# Designing a minibinder against a Streptomyces phosphopantetheine-binding protein

The target is a phosphopantetheine-binding protein from Streptomyces, or possibly one domain of it.

Target sequence: MTGGTPDIGRMWDGRFEEVLRRHLPAGDSVELRADHELSKLGLDSLEIIRLLLDMEESYAIAFPDERLTGETFQTVASLWAALCEVVAEQTVDG

Starting minibinder: SLDERIRELVEELRREAAGQADPVIREFLERLIEALERGDLEGVERIFEEYFEDEEARRRVYRWFEDPFFFLVYVRIYRIFLRRRRR

Backbone model:
């Protein structure tokens, strides 16, 4: 019944990490943790929006407005979780 | 359409400006509306940068999340405009 999500012990896939790192000032030199706040990774408001647009392009999705909240963009994990939910919503049955 | 979405956003911003007691925020909204009506995305970006140019704004991304109106406005502008002009 449930499908397409990683096990609870893995947070995000390589595509997510590649897209996220393109927007970080430190790029590949920072160790990403699930609880890392996006603001502390050096993402300002403009870059968070550019990151959002890149994620939408890379995953061929569009975040609904109700998911564009402070909770969604608080940490690496919250962004990944919201992305997974949107991907599941926009590819299910399909 | 994209033009219709810009018009809808401008109407919402006009309602916000009309109800805004803070003259600084009201002027910000009026400048934003003028730039949107002219299709001047560079001007929109400059207006946002001027509003959040100070050192505090650059360090406090969470401020946007505390006032979701401004965050959502910015996201909607970028979705409308950057998807058409993506580099």
């Amino acid at each position: 019944m449930t499908g397409g999500t990683p096990d609870i012990g893995r947070m995000w896939d390589g595509r997510f990490e590649e897209v996220l790192r393109r927007h970080l000032p430190a790029g590949d030199s920072v160790e990403l943790r699930a609880d890392h706040e996006l603001s502390k990774l050096g993402l300002d408001s403009l870059e968070i929006i550019r990151l959002l647009l890149d994620m939408e392009e890379s995953y061929a999705i569009a975040f609904p407005d109700e998911r564009l909240t402070g909770e969604t963009f608080q940490t690496v994990a919250s962004l990944w979780a919201a992305l997974c939910e949107v991907v599941a919503e926009q590819t299910v049955d399909g | 359409s994209l033009d219709e979405r810009i018009r809808e956003l401008v109407e919402e911003l006009r309602r916000e400006a009309a109800g805004q007691a803070d003259p600084v925020i009201r002027e910000f909204l009026e400048r934003l509306i003028e730039a949107l009506e002219r299709g001047d995305l560079e001007g929109v970006e400059r207006i946002f940068e001027e509003y959040f140019e100070d050192e505090e704004a650059r360090r406090r991304v969470y401020r946007w999340f505390e006032d979701p109106f401004f965050f959502l406005v910015y996201v909607r502008i970028y979705r409308i405009f950057l998807r058409r002009r993506r580099r």

Every structure here is generated by a model, and every effect on binding is predicted from those structures rather than measured.

1. The first design combines W64H, V75M, Y78L and R79L, and it is a poorer predicted binder than the starting sequence. The mutations remove two large aromatic rings and a positive charge from the binder's fourth and fifth helices, and lengthen a valine. Neither sequence can be placed reliably on the target, so there are no contacts to explain the difference. The starting sequence remains the parent.

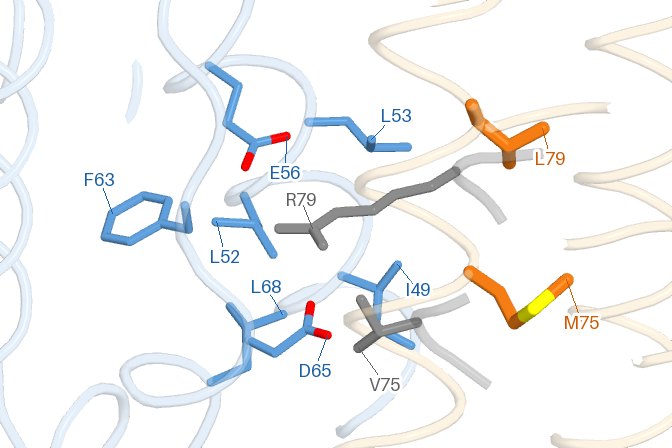
Binder mutations R79L and V75M with target residues including I49, L52, E56 and L68, showing old side chains in gray, new ones in orange and the target's residues in blue. Each close-up shows one of several predicted models, with close polar atoms joined by dashes; some don't hold up in repeat predictions, and the text doesn't count them.

2. With F65M and Y74M, predicted affinity increases. The binder now settles into a defined position, where M65 in its fourth helix rests against the target's S45 and M74 in its fifth helix grazes the target's L46 and I49. Methionine is hydrophobic but slimmer and more flexible than the rings it replaces, which may let the two surfaces fit together. Either mutation could be responsible, and both are carried forward in the new parent sequence.

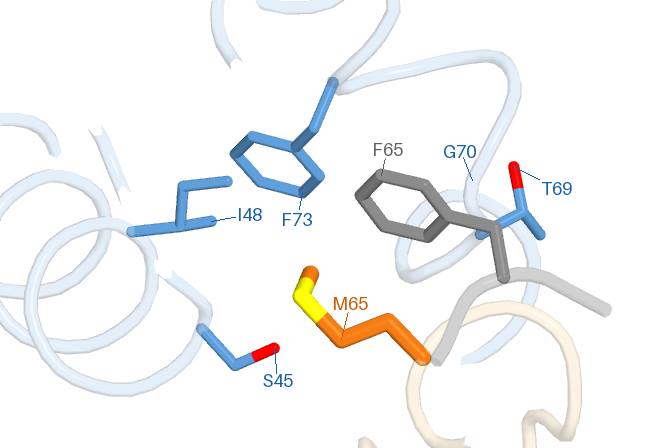
Binder mutation F65M with target residues S45, I48, T69, G70 and F73.

3. R79Q alone reduces predicted binding. In the parent sequence, R79 reaches from the fifth helix to form a salt bridge with the target's E56 and a hydrogen bond to the backbone of the target's F63. Glutamine can donate hydrogen bonds, but it is shorter and uncharged, and the model no longer finds a dependable way to dock the binder. Arginine's reach and charge probably help anchor the complex, and R79 stays.

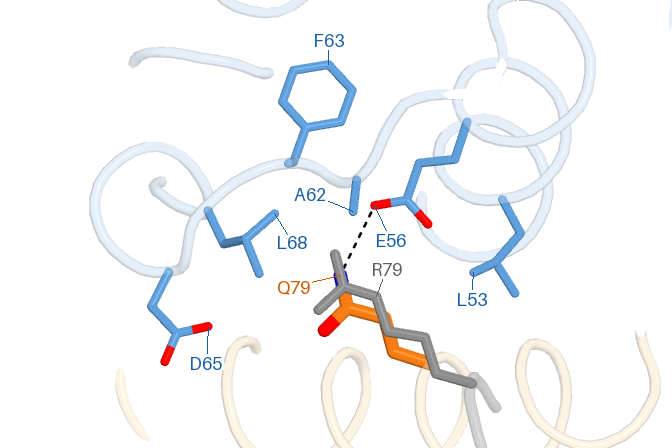
Binder mutation R79Q with target residues including L53, E56 and F63.

4. Together, E45D, M65Q, P68E and R79F give a large predicted loss, and the placement becomes uncertain. Phenylalanine cannot supply R79's salt bridge to the target's E56 or its backbone hydrogen bond, while M65Q makes the side chain beside the target's S45 polar. The binder's E45 and P68 have no lasting contact in the parent sequence. Losing the arginine is a likely contributor, given design 3, but the other mutations may add to the cost. None is kept.

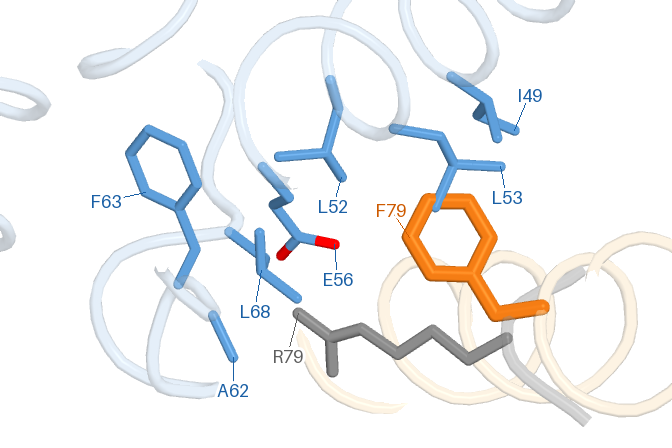
Binder mutation R79F, laid onto the parent's pose, with target residues including L53, E56 and F63.

5. The single mutation E45V makes a poorer predicted binder. It exchanges an acidic side chain in the third helix for a small, branched hydrophobic one, and the docking becomes unreliable. Because the binder's E45 has no persistent partner on the target, the contacts do not explain this result. The parent sequence keeps its glutamate.

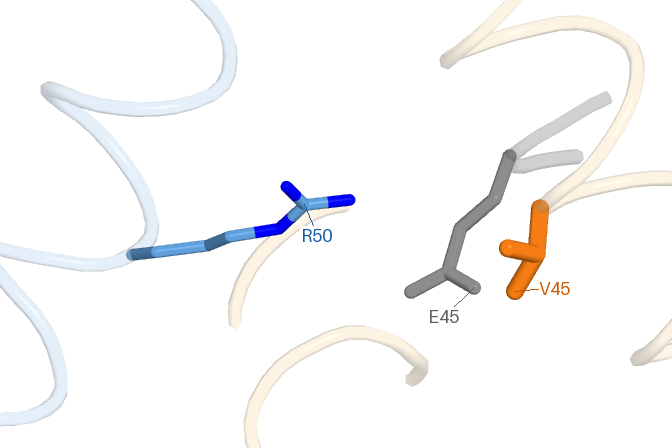
Binder mutation E45V, laid onto the parent's pose, with the target's R50.

6. After L82A, predicted binding is essentially unchanged. L82, late in the fifth helix, lies against the target's L53, whereas the much shorter alanine only brushes it. The leucine's extra hydrophobic contact therefore seems to contribute little. With no clear gain, the parent sequence stands.

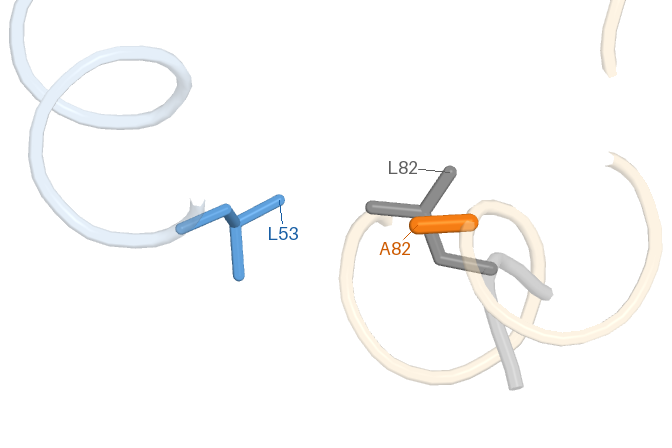
Binder mutation L82A with the target's L53.

7. V61S and F71R leave predicted affinity about where it was. In the parent sequence, F71 in the fifth helix sits in a hydrophobic patch made of the target's I48, I49, L68 and F73. Arginine gives up most of that patch, but it lies along the target's L68 and T69 and hydrogen bonds to the L68 backbone, which may compensate. Binder position 61 stays clear of the target with either side chain, and the binder's Y62 loses its contact with the target's D44. Neither mutation is adopted.

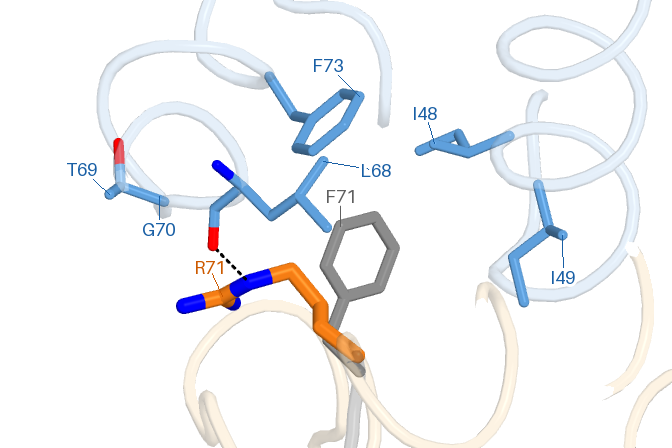
Binder mutation F71R with target residues including I48, I49, L68, T69 and F73.

8. A design carrying Y62F, F71Y, R79I and R86Q is a much poorer predicted binder, with no trustworthy position on the target. Replacing the binder's R79 and R86 removes their salt bridges to the target's E56 and E57, respectively. Y62F takes the hydroxyl off the ring beside the target's D44, and F71Y adds one to the ring in the hydrophobic patch. Less positive charge facing the target's glutamates is a plausible cause, though the effects cannot be separated. The parent sequence is retained.

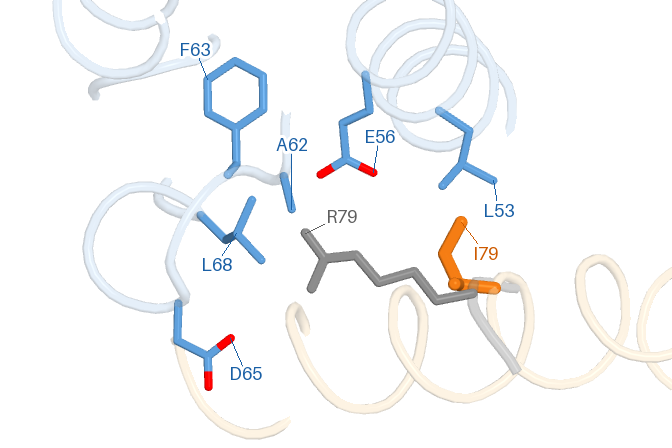
Binder mutation R79I, laid onto the parent's pose, with target residues including L53, E56 and F63.

9. Predicted affinity decreases with W64D and L72M, and the model is unsure where the binder sits. L72 in the fifth helix ordinarily leans on the target's D65 and L68, and methionine may fit there less well. The binder's W64 makes no sustained target contact, but replacing a large ring with a small acid could disturb the fourth helix. The contacts cannot settle which matters, and both mutations are dropped.

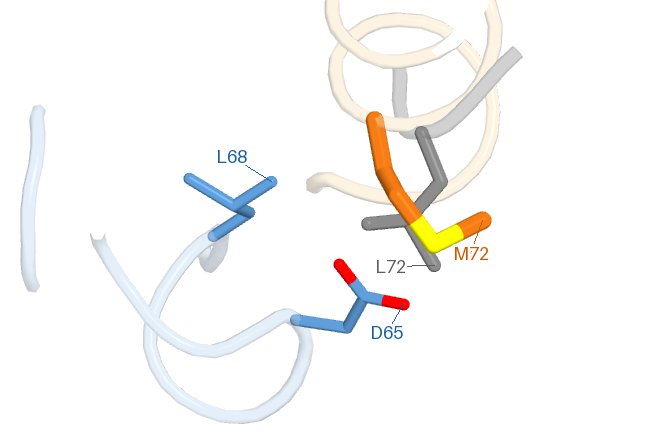
Binder mutation L72M with target residues D65 and L68.

10. The combination of L2E, L41F, Y62E and Y78Q brings a predicted loss and leaves the docking unresolved. In the parent sequence, Y78 in the fifth helix covers the target's I49 and L53, a hydrophobic surface that polar glutamine is less suited to. Y62E replaces the ring next to the target's D44 with a negative charge that could repel it. The binder's L2 and L41 have no regular target contacts, so any effect from them is probably indirect. The parent sequence stays as it is.

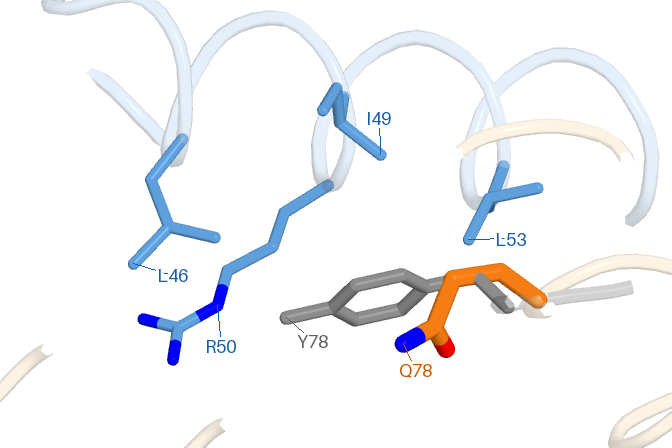
Binder mutation Y78Q with target residues L46, I49, R50 and L53.

11. With F48I, Y62M, P68K and R79W, predicted binding is sharply reduced and no convincing pose emerges. The binder loses aromatic rings that meet the target's L46 (from F48) and D44 (from Y62), and it gains a lysine at a position with no stable contact. Tryptophan at 79 is large but has no charge to pair with the target's E56. This fits the earlier losses without R79, although only design 3 isolates that position. The mutations are discarded.

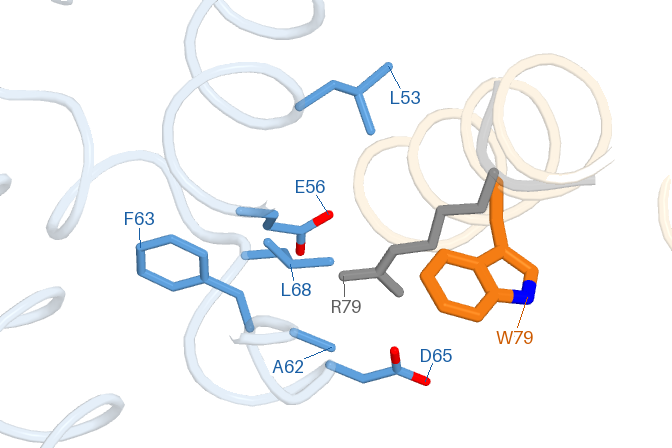
Binder mutation R79W, laid onto the parent's pose, with target residues including L53, E56 and F63.

12. E45Y, F48P, R76H and L82Y together make a better predicted binder. Two positions that had no consistent contact now engage: the binder's Y45 lies against the target's R50 and hydrogen bonds to it, and H76 hydrogen bonds to the target's D65. Y82 keeps the leucine's contact with the target's L53 while reaching E57 and forming hydrogen bonds to D54 and E57. The binder's P48 meets the target's L46, as F48 did. Elsewhere, the binder's E49 gains a salt bridge to the target's R50, and its Y62 adds contact with L46 and a backbone hydrogen bond to S45 on the target. Better pairing with the charged residues around the hydrophobic surface may explain the gain, but no single mutation can be credited. This design becomes the parent sequence.

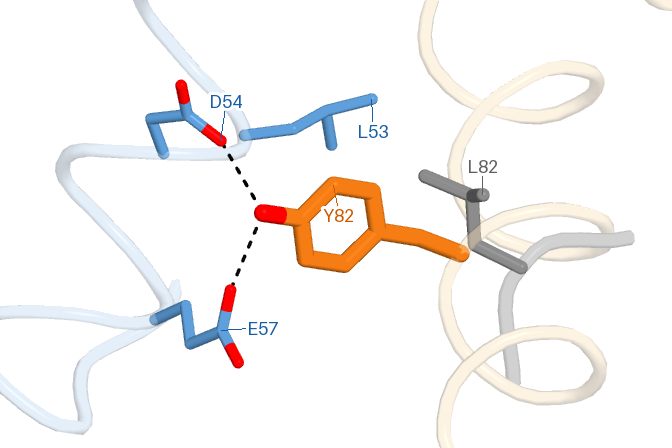
Binder mutation L82Y with target residues L53, D54 and E57.

13. Y45N produces a large predicted gain. Asparagine keeps both the close contact and the hydrogen bond with the target's R50, and adds a hydrogen bond to the target's E47. Its compact amide can donate and accept hydrogen bonds, which probably suits a site with an acid and a base close together. The neighboring contacts also shift: the binder's M65 now touches the target's L46 and makes a backbone hydrogen bond to S45, while Y62 gives up those same interactions and the binder's E49 loses its salt bridge. Some of the benefit may come from this reseating. N45 joins the parent sequence.

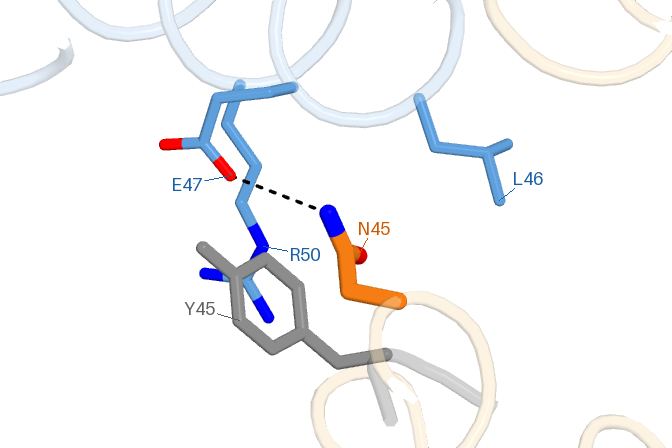
Binder mutation Y45N, with the old binder laid onto the new pose, beside target residues L46, E47 and R50.

14. Under E42V, F70M, F71S and M74K, predicted affinity falls steeply and the binder no longer docks in a definite way. In the parent sequence, F70 and M74 both cover the target's L46, and F71 fills the patch formed by I48, I49, L68 and F73. Serine is too small to fill that patch or to reach as the arginine in design 7 does, and lysine brings a charge toward L46. The binder's E42 has only glancing contact with the target's R50. Loss of hydrophobic coverage is the likeliest explanation, and none of these mutations is carried forward.

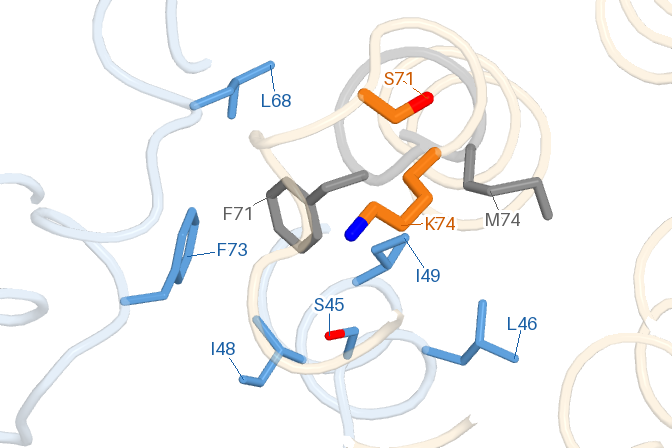
Binder mutations F71S and M74K, laid onto the parent's pose, with target residues including L46, I48, I49, L68 and F73.

15. Y78M yields a poorer predicted binder. The tyrosine spans the target's I49, R50 and L53, while methionine keeps I49 and R50 but misses L53. The binder's Y62 also loses the target's D44, although N45 picks up contact with the target's L46. A narrow, flexible side chain seems to cover this stretch of target helix less well than tyrosine, so Y78 stays.

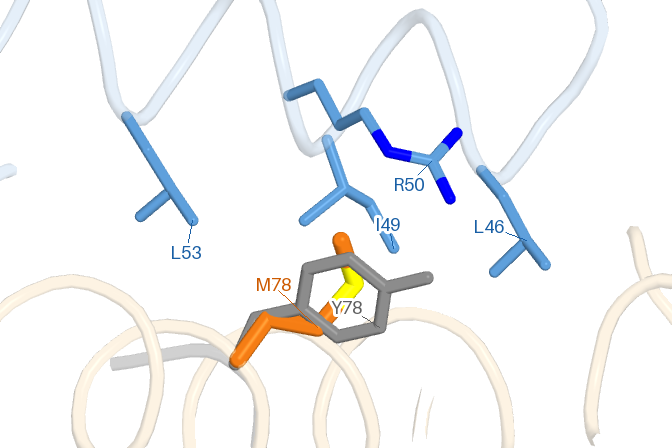
Binder mutation Y78M with target residues L46, I49, R50 and L53.

16. Pairing Y78F with Y82K results in a large predicted loss. F78 still meets the target's I49 and L53, but trades R50 for L46. K82 retains contact with the target's L53 and forms salt bridges with D54 and E57. The binder also gains a backbone hydrogen bond from N45 and a salt bridge from E49, both to the target's R50, plus contact between P48 and the target's L46. Meanwhile, its M65 loses the backbone hydrogen bond to the target's S45. That bond or the Y78 hydroxyl may matter, but the contacts do not readily explain so large a drop, and the added salt bridges are no guarantee of stronger predicted binding. The parent sequence is kept.

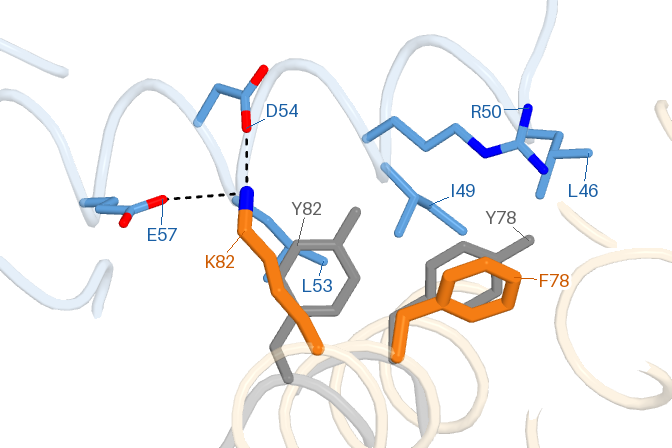
Binder mutations Y78F and Y82K with target residues L46, I49, R50, L53, D54 and E57.

The best design overall is design 13, which carries E45N, F48P, F65M, Y74M, R76H and L82Y. It is a far better predicted binder than the starting sequence, and its interface is modelled with confidence.

Final sequence: SLDERIRELVEELRREAAGQADPVIREFLERLIEALERGDLEGVNRIPEEYFEDEEARRRVYRWMEDPFFFLVMVHIYRIFYRRRRR

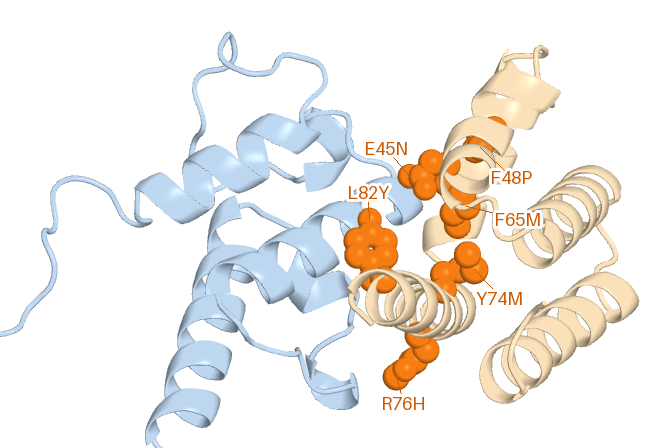
The whole final complex, with the target in pale blue, the binder in pale orange and side chains that differ from the start as orange spheres.

The predictions favor a binder that lays a hydrophobic helix face across this target. The binder's F70 and M74, helped by V44, cover the target's L46. F71 fills the patch of I48, I49, L68 and F73, V75 meets I49, L52 and L68, and L72 rests on D65 and L68. Tyrosine is preferred at binder position 78, where it spans the target's I49, R50 and L53. From the fourth helix, Y62 and M65 meet the target around D44, S45 and L46, with the methionines at 65 and 74 supported as a pair.

Around that surface, the predictions favor well-placed polar groups. The clearest cases are asparagine at binder position 45, linking the target's E47 and R50, and arginine at 79, linking E56 and the F63 backbone. H76 against the target's D65 and Y82 against L53 belong to the best design, but their individual value is untested.

The changes to avoid, by these predictions, are replacing R79 with an uncharged residue, putting valine at binder position 45 and exchanging Y78 for methionine. Small polar or charged replacements across the hydrophobic face also look risky, though that evidence comes from combined mutations. Some substitutions are tolerated in an earlier parent sequence, namely alanine at 82 and arginine at 71 alongside V61S, but neither brings a predicted gain.